# Editing a minibinder against a NUDIX domain protein

The target is a NUDIX domain-containing protein from Soehngenia longivitae.

Target sequence: MVMIMLINYFVTAFLRYNNSFLLQKRSEEAKIAPGMWYGVGGHIESNEFQTPNVAILREIYEETGLDSNVIDSINLKYVALNYEDSIYINYIYFGSIKTNKVIANDEGDLTFVEIEEIKLKKFHPLISACLEHGINDNSNAIYTAILDVNGNTKFVEIRGEIDER

Starting minibinder: MTEEEFEEAVEEAREMAKDEDVPDPAVLFIEDFDLDSPDDKVELLEAIHRAMRQGIKPVVVLVEPPE

Modelled complex:
Amino acid sequence: MVMIMLINYFVTAFLRYNNSFLLQKRSEEAKIAPGMWYGVGGHIESNEFQTPNVAILREIYEETGLDSNVIDSINLKYVALNYEDSIYINYIYFGSIKTNKVIANDEGDLTFVEIEEIKLKKFHPLISACLEHGINDNSNAIYTAILDVNGNTKFVEIRGEIDER
Amino acid sequence: MTEEEFEEAVEEAREMAKDEDVPDPAVLFIEDFDLDSPDDKVELLEAIHRAMRQGIKPVVVLVEPPE
């Protein structure tokens, strides 16, 4: 009767350059969303669990070589919760960058995808909903993002306590 | 659920957390949780963040579904 679920903590950034986003395709062997497109990101380390902003800057640098000199902005926009075999919490940031010159890792999957072509890429439904919502939402609000039973994403505005610091 | 069932679930949760390299995990227990309910998922996330604001990283959730 009681279910036991591990909790996994992630950060993701959608980095915009002009009319494109820096995206990449997950390996077909990935534990989460195999073969699907996503932003830049990864697991939050134990010393970062209260500072996901530190985690996302670390992941951006590790995966792309981009640092604060070329990042104009980077702001938390969504806290996405998904359940499959475990609970996955993904702190999703939107940012802008001054350059399209990235140092791709050995996978070579980093691609600047024009906004009009994002619909041609396969994403996990929760991730695509957050990306589309974030492209169109010019507010400073931060949302919880949750899939419902029909595969639609519910956005619930987070009160300021989680985002104040 | 019975005390025995709860204690068994807690022990299993600790074993799962050891496999994730967490020797003394913070375990959350949630009653009447409907995995298909977006509202219940929001409440779960709020509980997780309350713990995190206190410096506690939840790594396992024990969930008891509705009757």

All structures and binding outcomes described here come from computation rather than measurement.

## M16Q and L45A

The binder's M16, in its first helix, touches target I4 and L6. Its L45, in the second helix, rests on target V79, L81, I89 and T144. The double variant probably binds about as strongly as the starting design, which remains the current lead. Q16 keeps only I4, and A45 keeps L81 and T144. Binder H49 gains target V79, perhaps partly compensating for the smaller side chain.

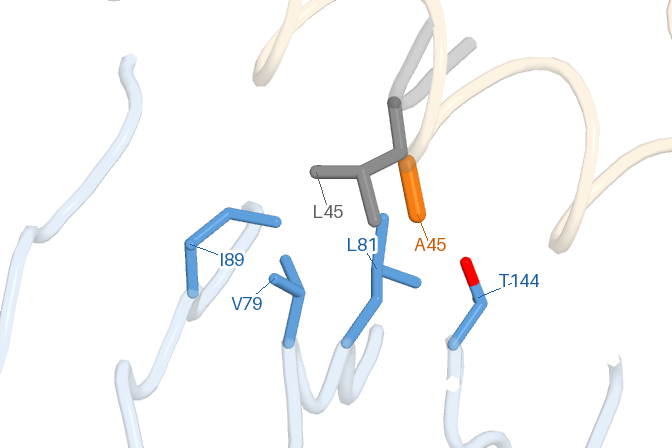
L45A with target V79, L81, I89 and T144, showing the old side chain in gray, the new in orange and the target's residues in blue. Throughout, dashed lines are the polar contacts of just the one model drawn; the text counts only contacts that most of the models share.

## I48K

Binder I48, in the second helix, lies against target I7, Y9 and I89. Set against the current lead, the I48K variant is predicted to bind far more weakly. No reliable bound arrangement emerges. The likely cause is the cost of putting a charged amine into a hydrophobic patch.

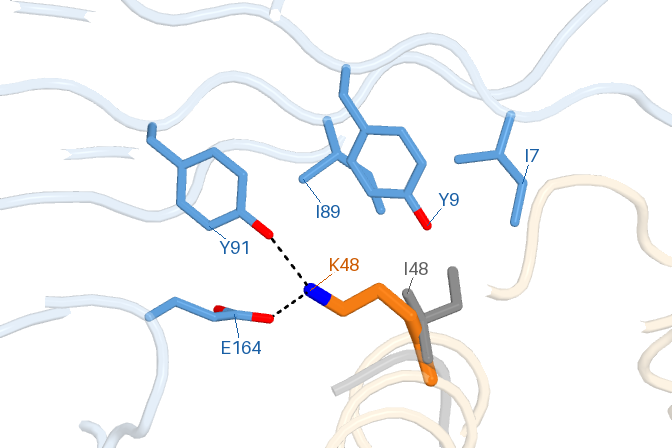
I48K with target I7, Y9, I89, Y91 and E164.

## D36Q

The binder's loop residue D36 touches target V149. Changing it to glutamine leaves the modelled hold neither tighter nor looser, and the lead stands. Q36 makes no consistent contact with the target, suggesting that the V149 contact contributes little.

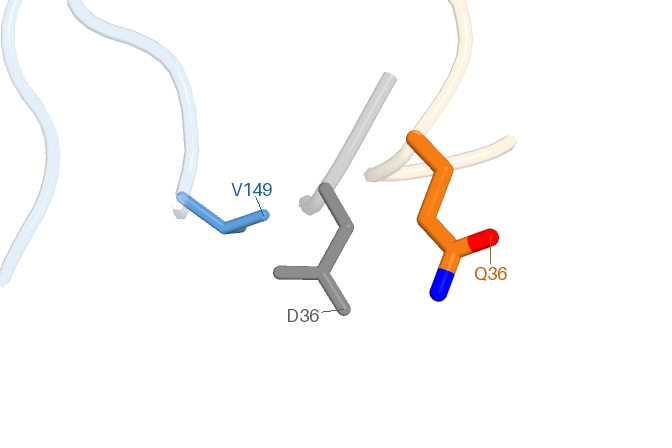
D36Q with target V149.

## E12Y

Binder E12, in the first helix, leans on target I4. With E12Y, the binder is expected to bind less tightly. Y12 still touches I4, while binder M52 loses a backbone hydrogen bond to target Q50. That bond also disappears in the neutral M16Q/L45A variant, so the contacts offer no clear explanation.

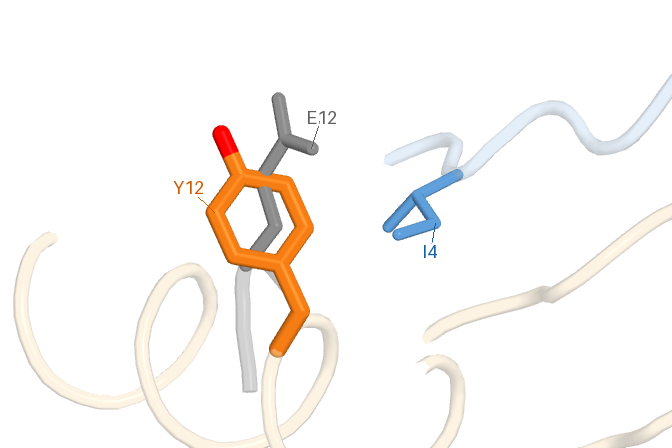
E12Y with target I4.

## D39W

Binder D39, early in the second helix, forms a salt bridge with target K154. Engineered into the current lead, D39W roughly preserves predicted binding and is not adopted. W39 finds no stable partner. The salt bridge appears dispensable, as such pairs often are when water competes for both charges.

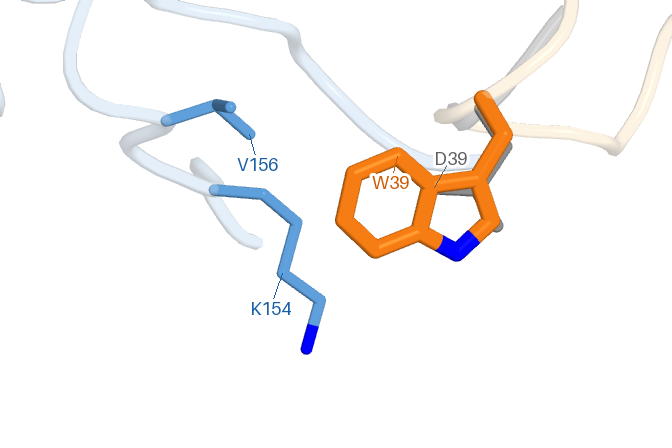
D39W with target K154 and V156.

## V60I and L62E

Both positions lie in the binder strand that pairs with the target's N-terminal strand. V60 only grazes target residues I4 to I7, and L62 touches target I4. Together, the edits are a large predicted setback.

The strand pairing shifts by one residue: I60 and E62 make the backbone hydrogen bonds to target M5 and M3 formerly made by binder V61 and V63. I60 also touches target M5, I7 and I87. A carboxylate probably suits this nonpolar strand poorly, although the two edits cannot be separated.

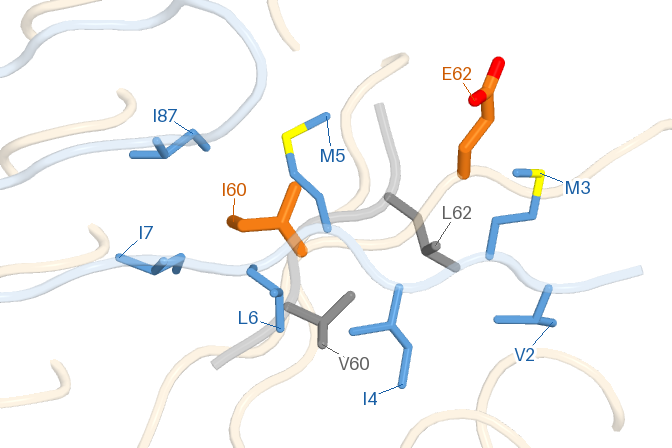
V60I and L62E with target V2 through I7, and I87.

## K41Y

Binder K41, in the second helix, touches target L81 and I146 and hydrogen-bonds to the backbone of target L147. The K41Y variant probably binds about as strongly, so lysine stays. Y41 loses the hydrogen bond but keeps both nonpolar contacts. An aromatic ring seems able to stand in for lysine's hydrocarbon stem.

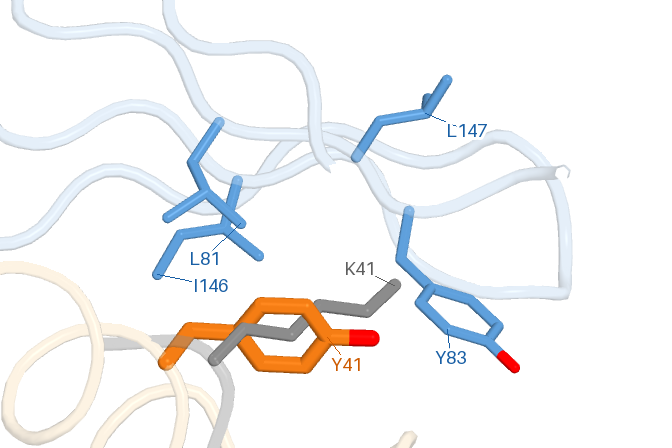
K41Y with target L81, Y83, I146 and L147.

## D36E and L62T

In the current lead, binder D36 meets target V149 and binder L62 meets target I4. This variant's computed binding is inferior to the lead's. E36 retains V149, while T62 pairs with the backbone of target M3. Since position 36 tolerates glutamine, suspicion falls on the smaller, more polar side chain at 62, though neither edit is tested alone.

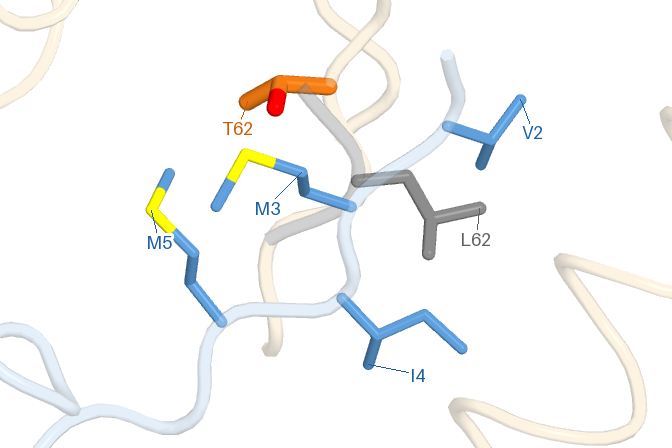
L62T with target V2, M3, I4 and M5.

## P38N

Binder P38, near the start of the second helix, only brushes target I146 and K154. Replacing it with asparagine tightens the modelled hold, and this variant becomes the current lead. N38 settles against I146. Removing proline's ring may let this end of the helix sit more comfortably on the target.

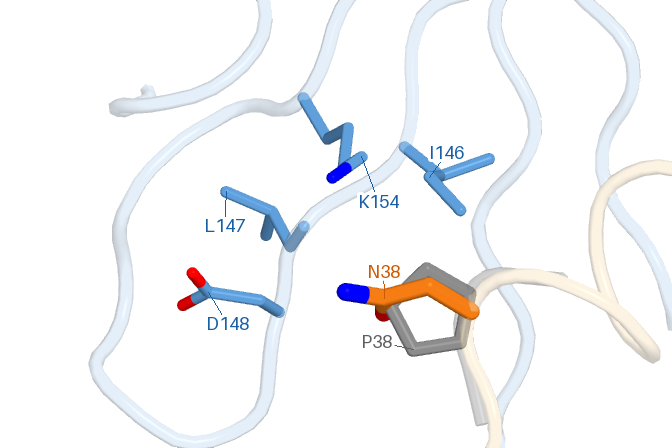
P38N with target I146, L147, D148 and K154.

## M16Y and L62H

In the new lead, binder M16 touches target I4. The strand is now modelled in the shifted pairing, with binder L62 both touching target M3 and hydrogen-bonding to its backbone. With M16Y and L62H, the binder is expected to bind far less tightly.

Y16 reaches target I4 and L6, and H62 keeps both interactions with M3. However, binder A13 loses target I4 and binder L35 loses target M3. Either ring may disturb the fit around the target strand, and histidine again makes position 62 more polar.

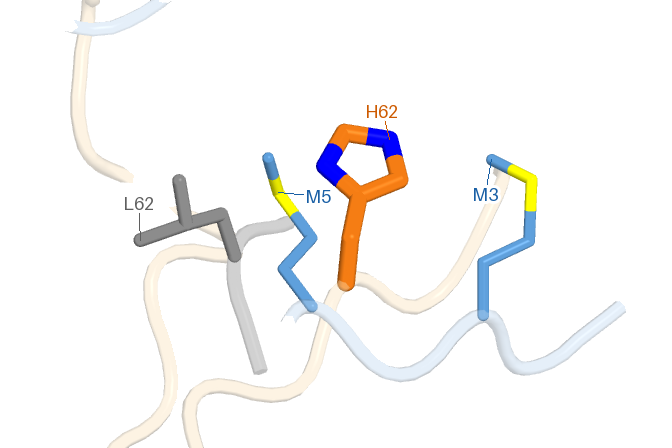
L62H with target M3 and M5.

## K57R and P58V

The binder's loop residue K57 lies against target Y9 and F49, while P58, at the start of the pairing strand, has only glancing contact with target I7 and Y9. Introduced together, the edits tighten predicted binding, and both join N38 in the current lead.

R57 keeps F49 and hydrogen-bonds to the backbone of target S46. V58 remains marginal to the interface, while binder M52 gains contacts with target Q50 and P52. Arginine's hydrogen bond and valine's preference for strands are both plausible contributors, and this variant cannot distinguish them.

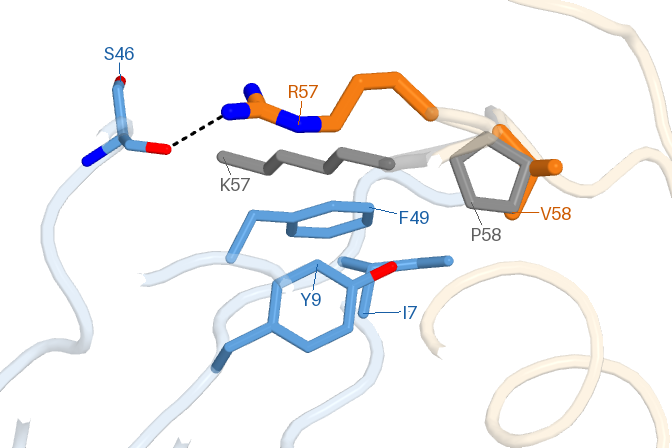
K57R and P58V with target I7, Y9, S46 and F49.

## E12Q and E64S

Binder E12 touches target I4, and binder E64, just beyond the strand, pairs with the backbone of target M1. The double edit is a predicted setback. Both interactions survive and S64 also nestles against M1, but binder A13 loses target I4 and binder M52 loses contact with target Q50. Removing two negative charges may matter, although neither glutamate has an evident charged partner on the target.

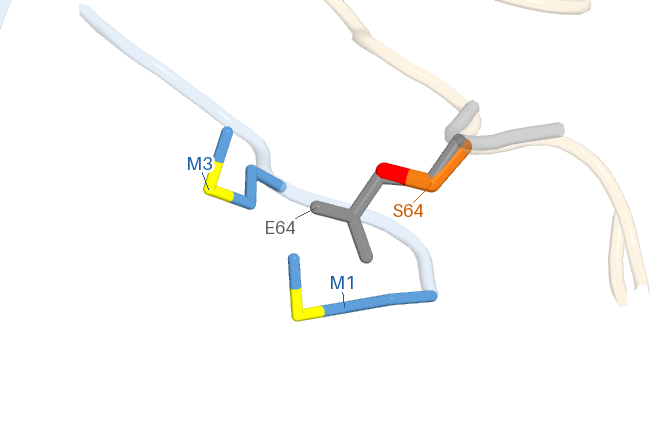
E64S with target M1 and M3.

## M52E and I56M

Binder M52, late in the second helix, is surrounded by target Y9, F49, Q50, P52 and Y91. The binder's loop residue I56 just skims F49. The M52E/I56M variant probably binds much less strongly.

E52 hydrogen-bonds to both tyrosines and still touches Y9 and F49, while M56 stays peripheral. The glutamate is the likelier culprit, because new hydrogen bonds may not repay the cost of stripping water from a charge in an aromatic pocket.

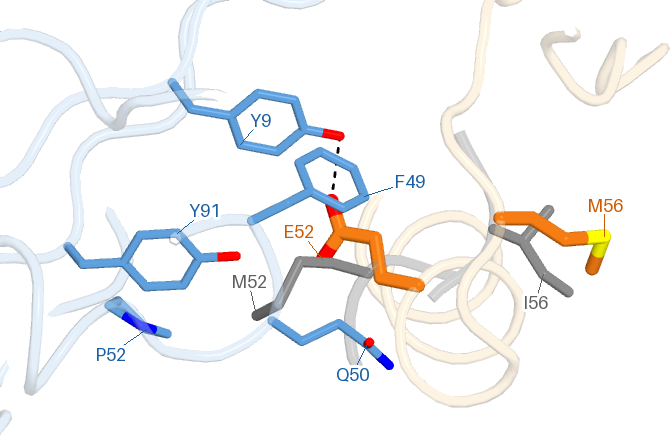
M52E and I56M with target Y9, F49, Q50, P52 and Y91.

## E12F and E64W

Here aromatic residues replace binder E12, beside target I4, and binder E64, paired with target M1. Compared with the current lead, the variant is computed to bind more weakly. F12 keeps I4, and W64 keeps the backbone pairing while touching target M1 and M3. Binder L35, however, loses M3, and binder R57 loses its bond to target S46. Tryptophan may simply displace an existing contact. Tyrosine alone at 12 is also unfavorable, so either edit could be responsible.

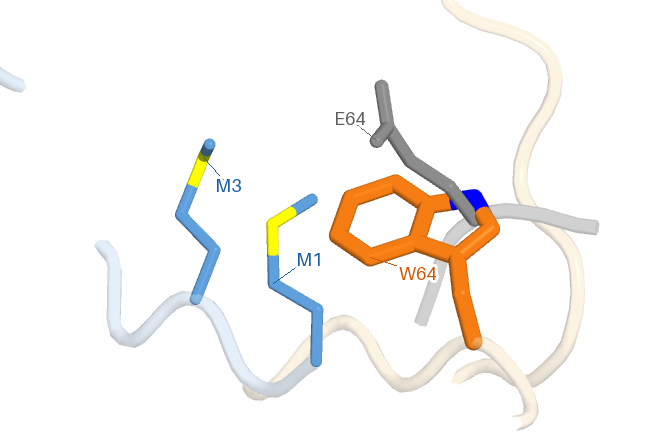
E64W with target M1 and M3.

## D21Q and H49Y

The binder's loop residue D21 hydrogen-bonds to target S46. Binder H49, in the second helix, touches and hydrogen-bonds to target Y91. Changing both makes the modelled hold far looser.

Q21 hardly reaches S46, and Y49 leaves Y91 for target L76, V79 and I158. Binder R53 and R57 also lose hydrogen bonds, to target Q50 and S46 respectively. The new nonpolar contacts apparently cannot replace this polar network, though each edit's share is unknown.

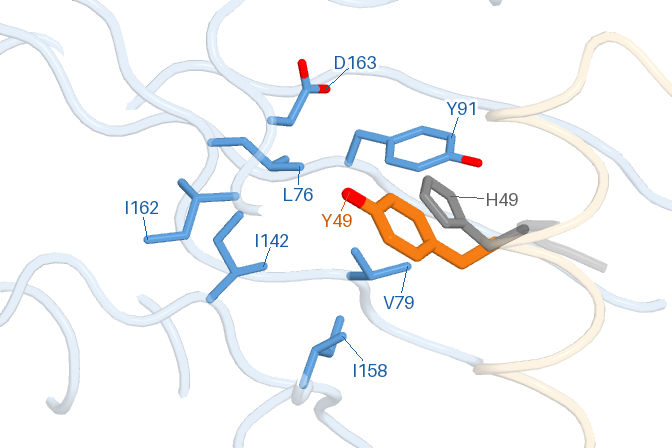
H49Y with target L76, V79, Y91, I142, I158, I162 and D163.

## L62R

Binder L62 pairs with the backbone of target M3 and lies against target M3 and M5. With L62R alone, the binder is expected to bind far less tightly. R62 touches only target V2 and loses the backbone pairing. Binder A13 and M16 lose target I4, and binder I48 loses target I87. Together with the glutamate, threonine and histidine variants, this suggests that position 62 needs a hydrophobic side chain.

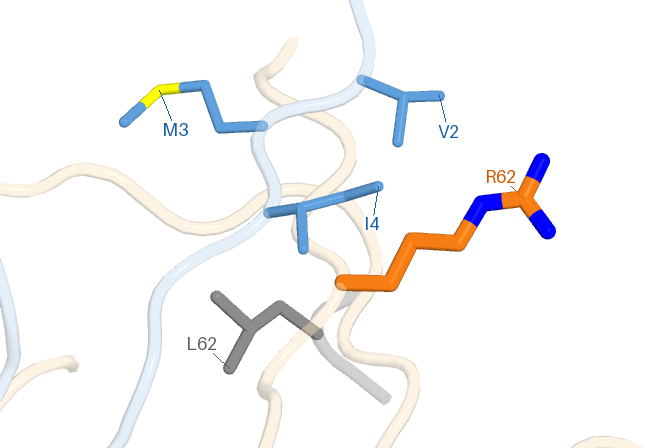
L62R with target V2, M3 and I4, with the old binder laid onto the new pose.

## I48Y and V59Q

Binder I48 now contacts target I7, Y9, I87 and I89, while binder V59, in the strand, touches target L6. Engineered into the current lead, the two edits greatly loosen predicted binding, and the complex cannot be modelled with confidence. Tyrosine may be too large and polar for a site that also disfavors lysine, but glutamine at 59 could contribute too.

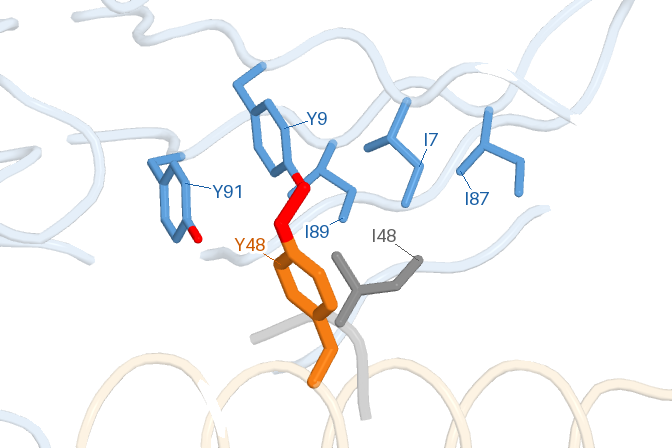
I48Y with target I7, Y9, I87, I89 and Y91.

## What the target wants from a binder

The best design carries P38N, K57R and P58V. It is predicted to bind far better than the starting design, with a confidently modelled interface.

Final minibinder: MTEEEFEEAVEEAREMAKDEDVPDPAVLFIEDFDLDSNDDKVELLEAIHRAMRQGIRVVVVLVEPPE

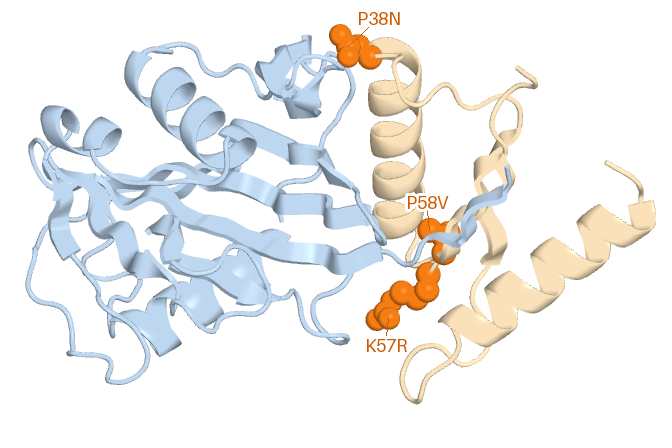
The final complex, with the target in pale blue, the binder in pale orange and the side chains that differ from the start as orange spheres.

The predictions favor a binder that pairs a strand with the target's N-terminal residues and lays a helix across the neighboring hydrophobic surface. Binder V60, L62 and E64 supply the backbone hydrogen bonds. Single edits give the clearest side-chain evidence, favoring leucine at 62 beside target M3 and M5, isoleucine at 48 among target I7, Y9, I87 and I89, and asparagine over proline at 38.

Paired edits suggest keeping methionine at 52 in the target's aromatic pocket, histidine at 49 for target Y91, and D21 and R57 for target S46, with valine at 58. Glutamate at 12 is also favored, for reasons the contacts leave unclear. Binder positions 36, 39 and 41 tolerate the single substitutions tried, as do 16 and 45 when changed together to glutamine and alanine.

Above all, the predictions argue against charged or polar side chains at binder positions 48 and 62, and probably against a charge at 52. Adding aromatic bulk yields no predicted gain at any position tried.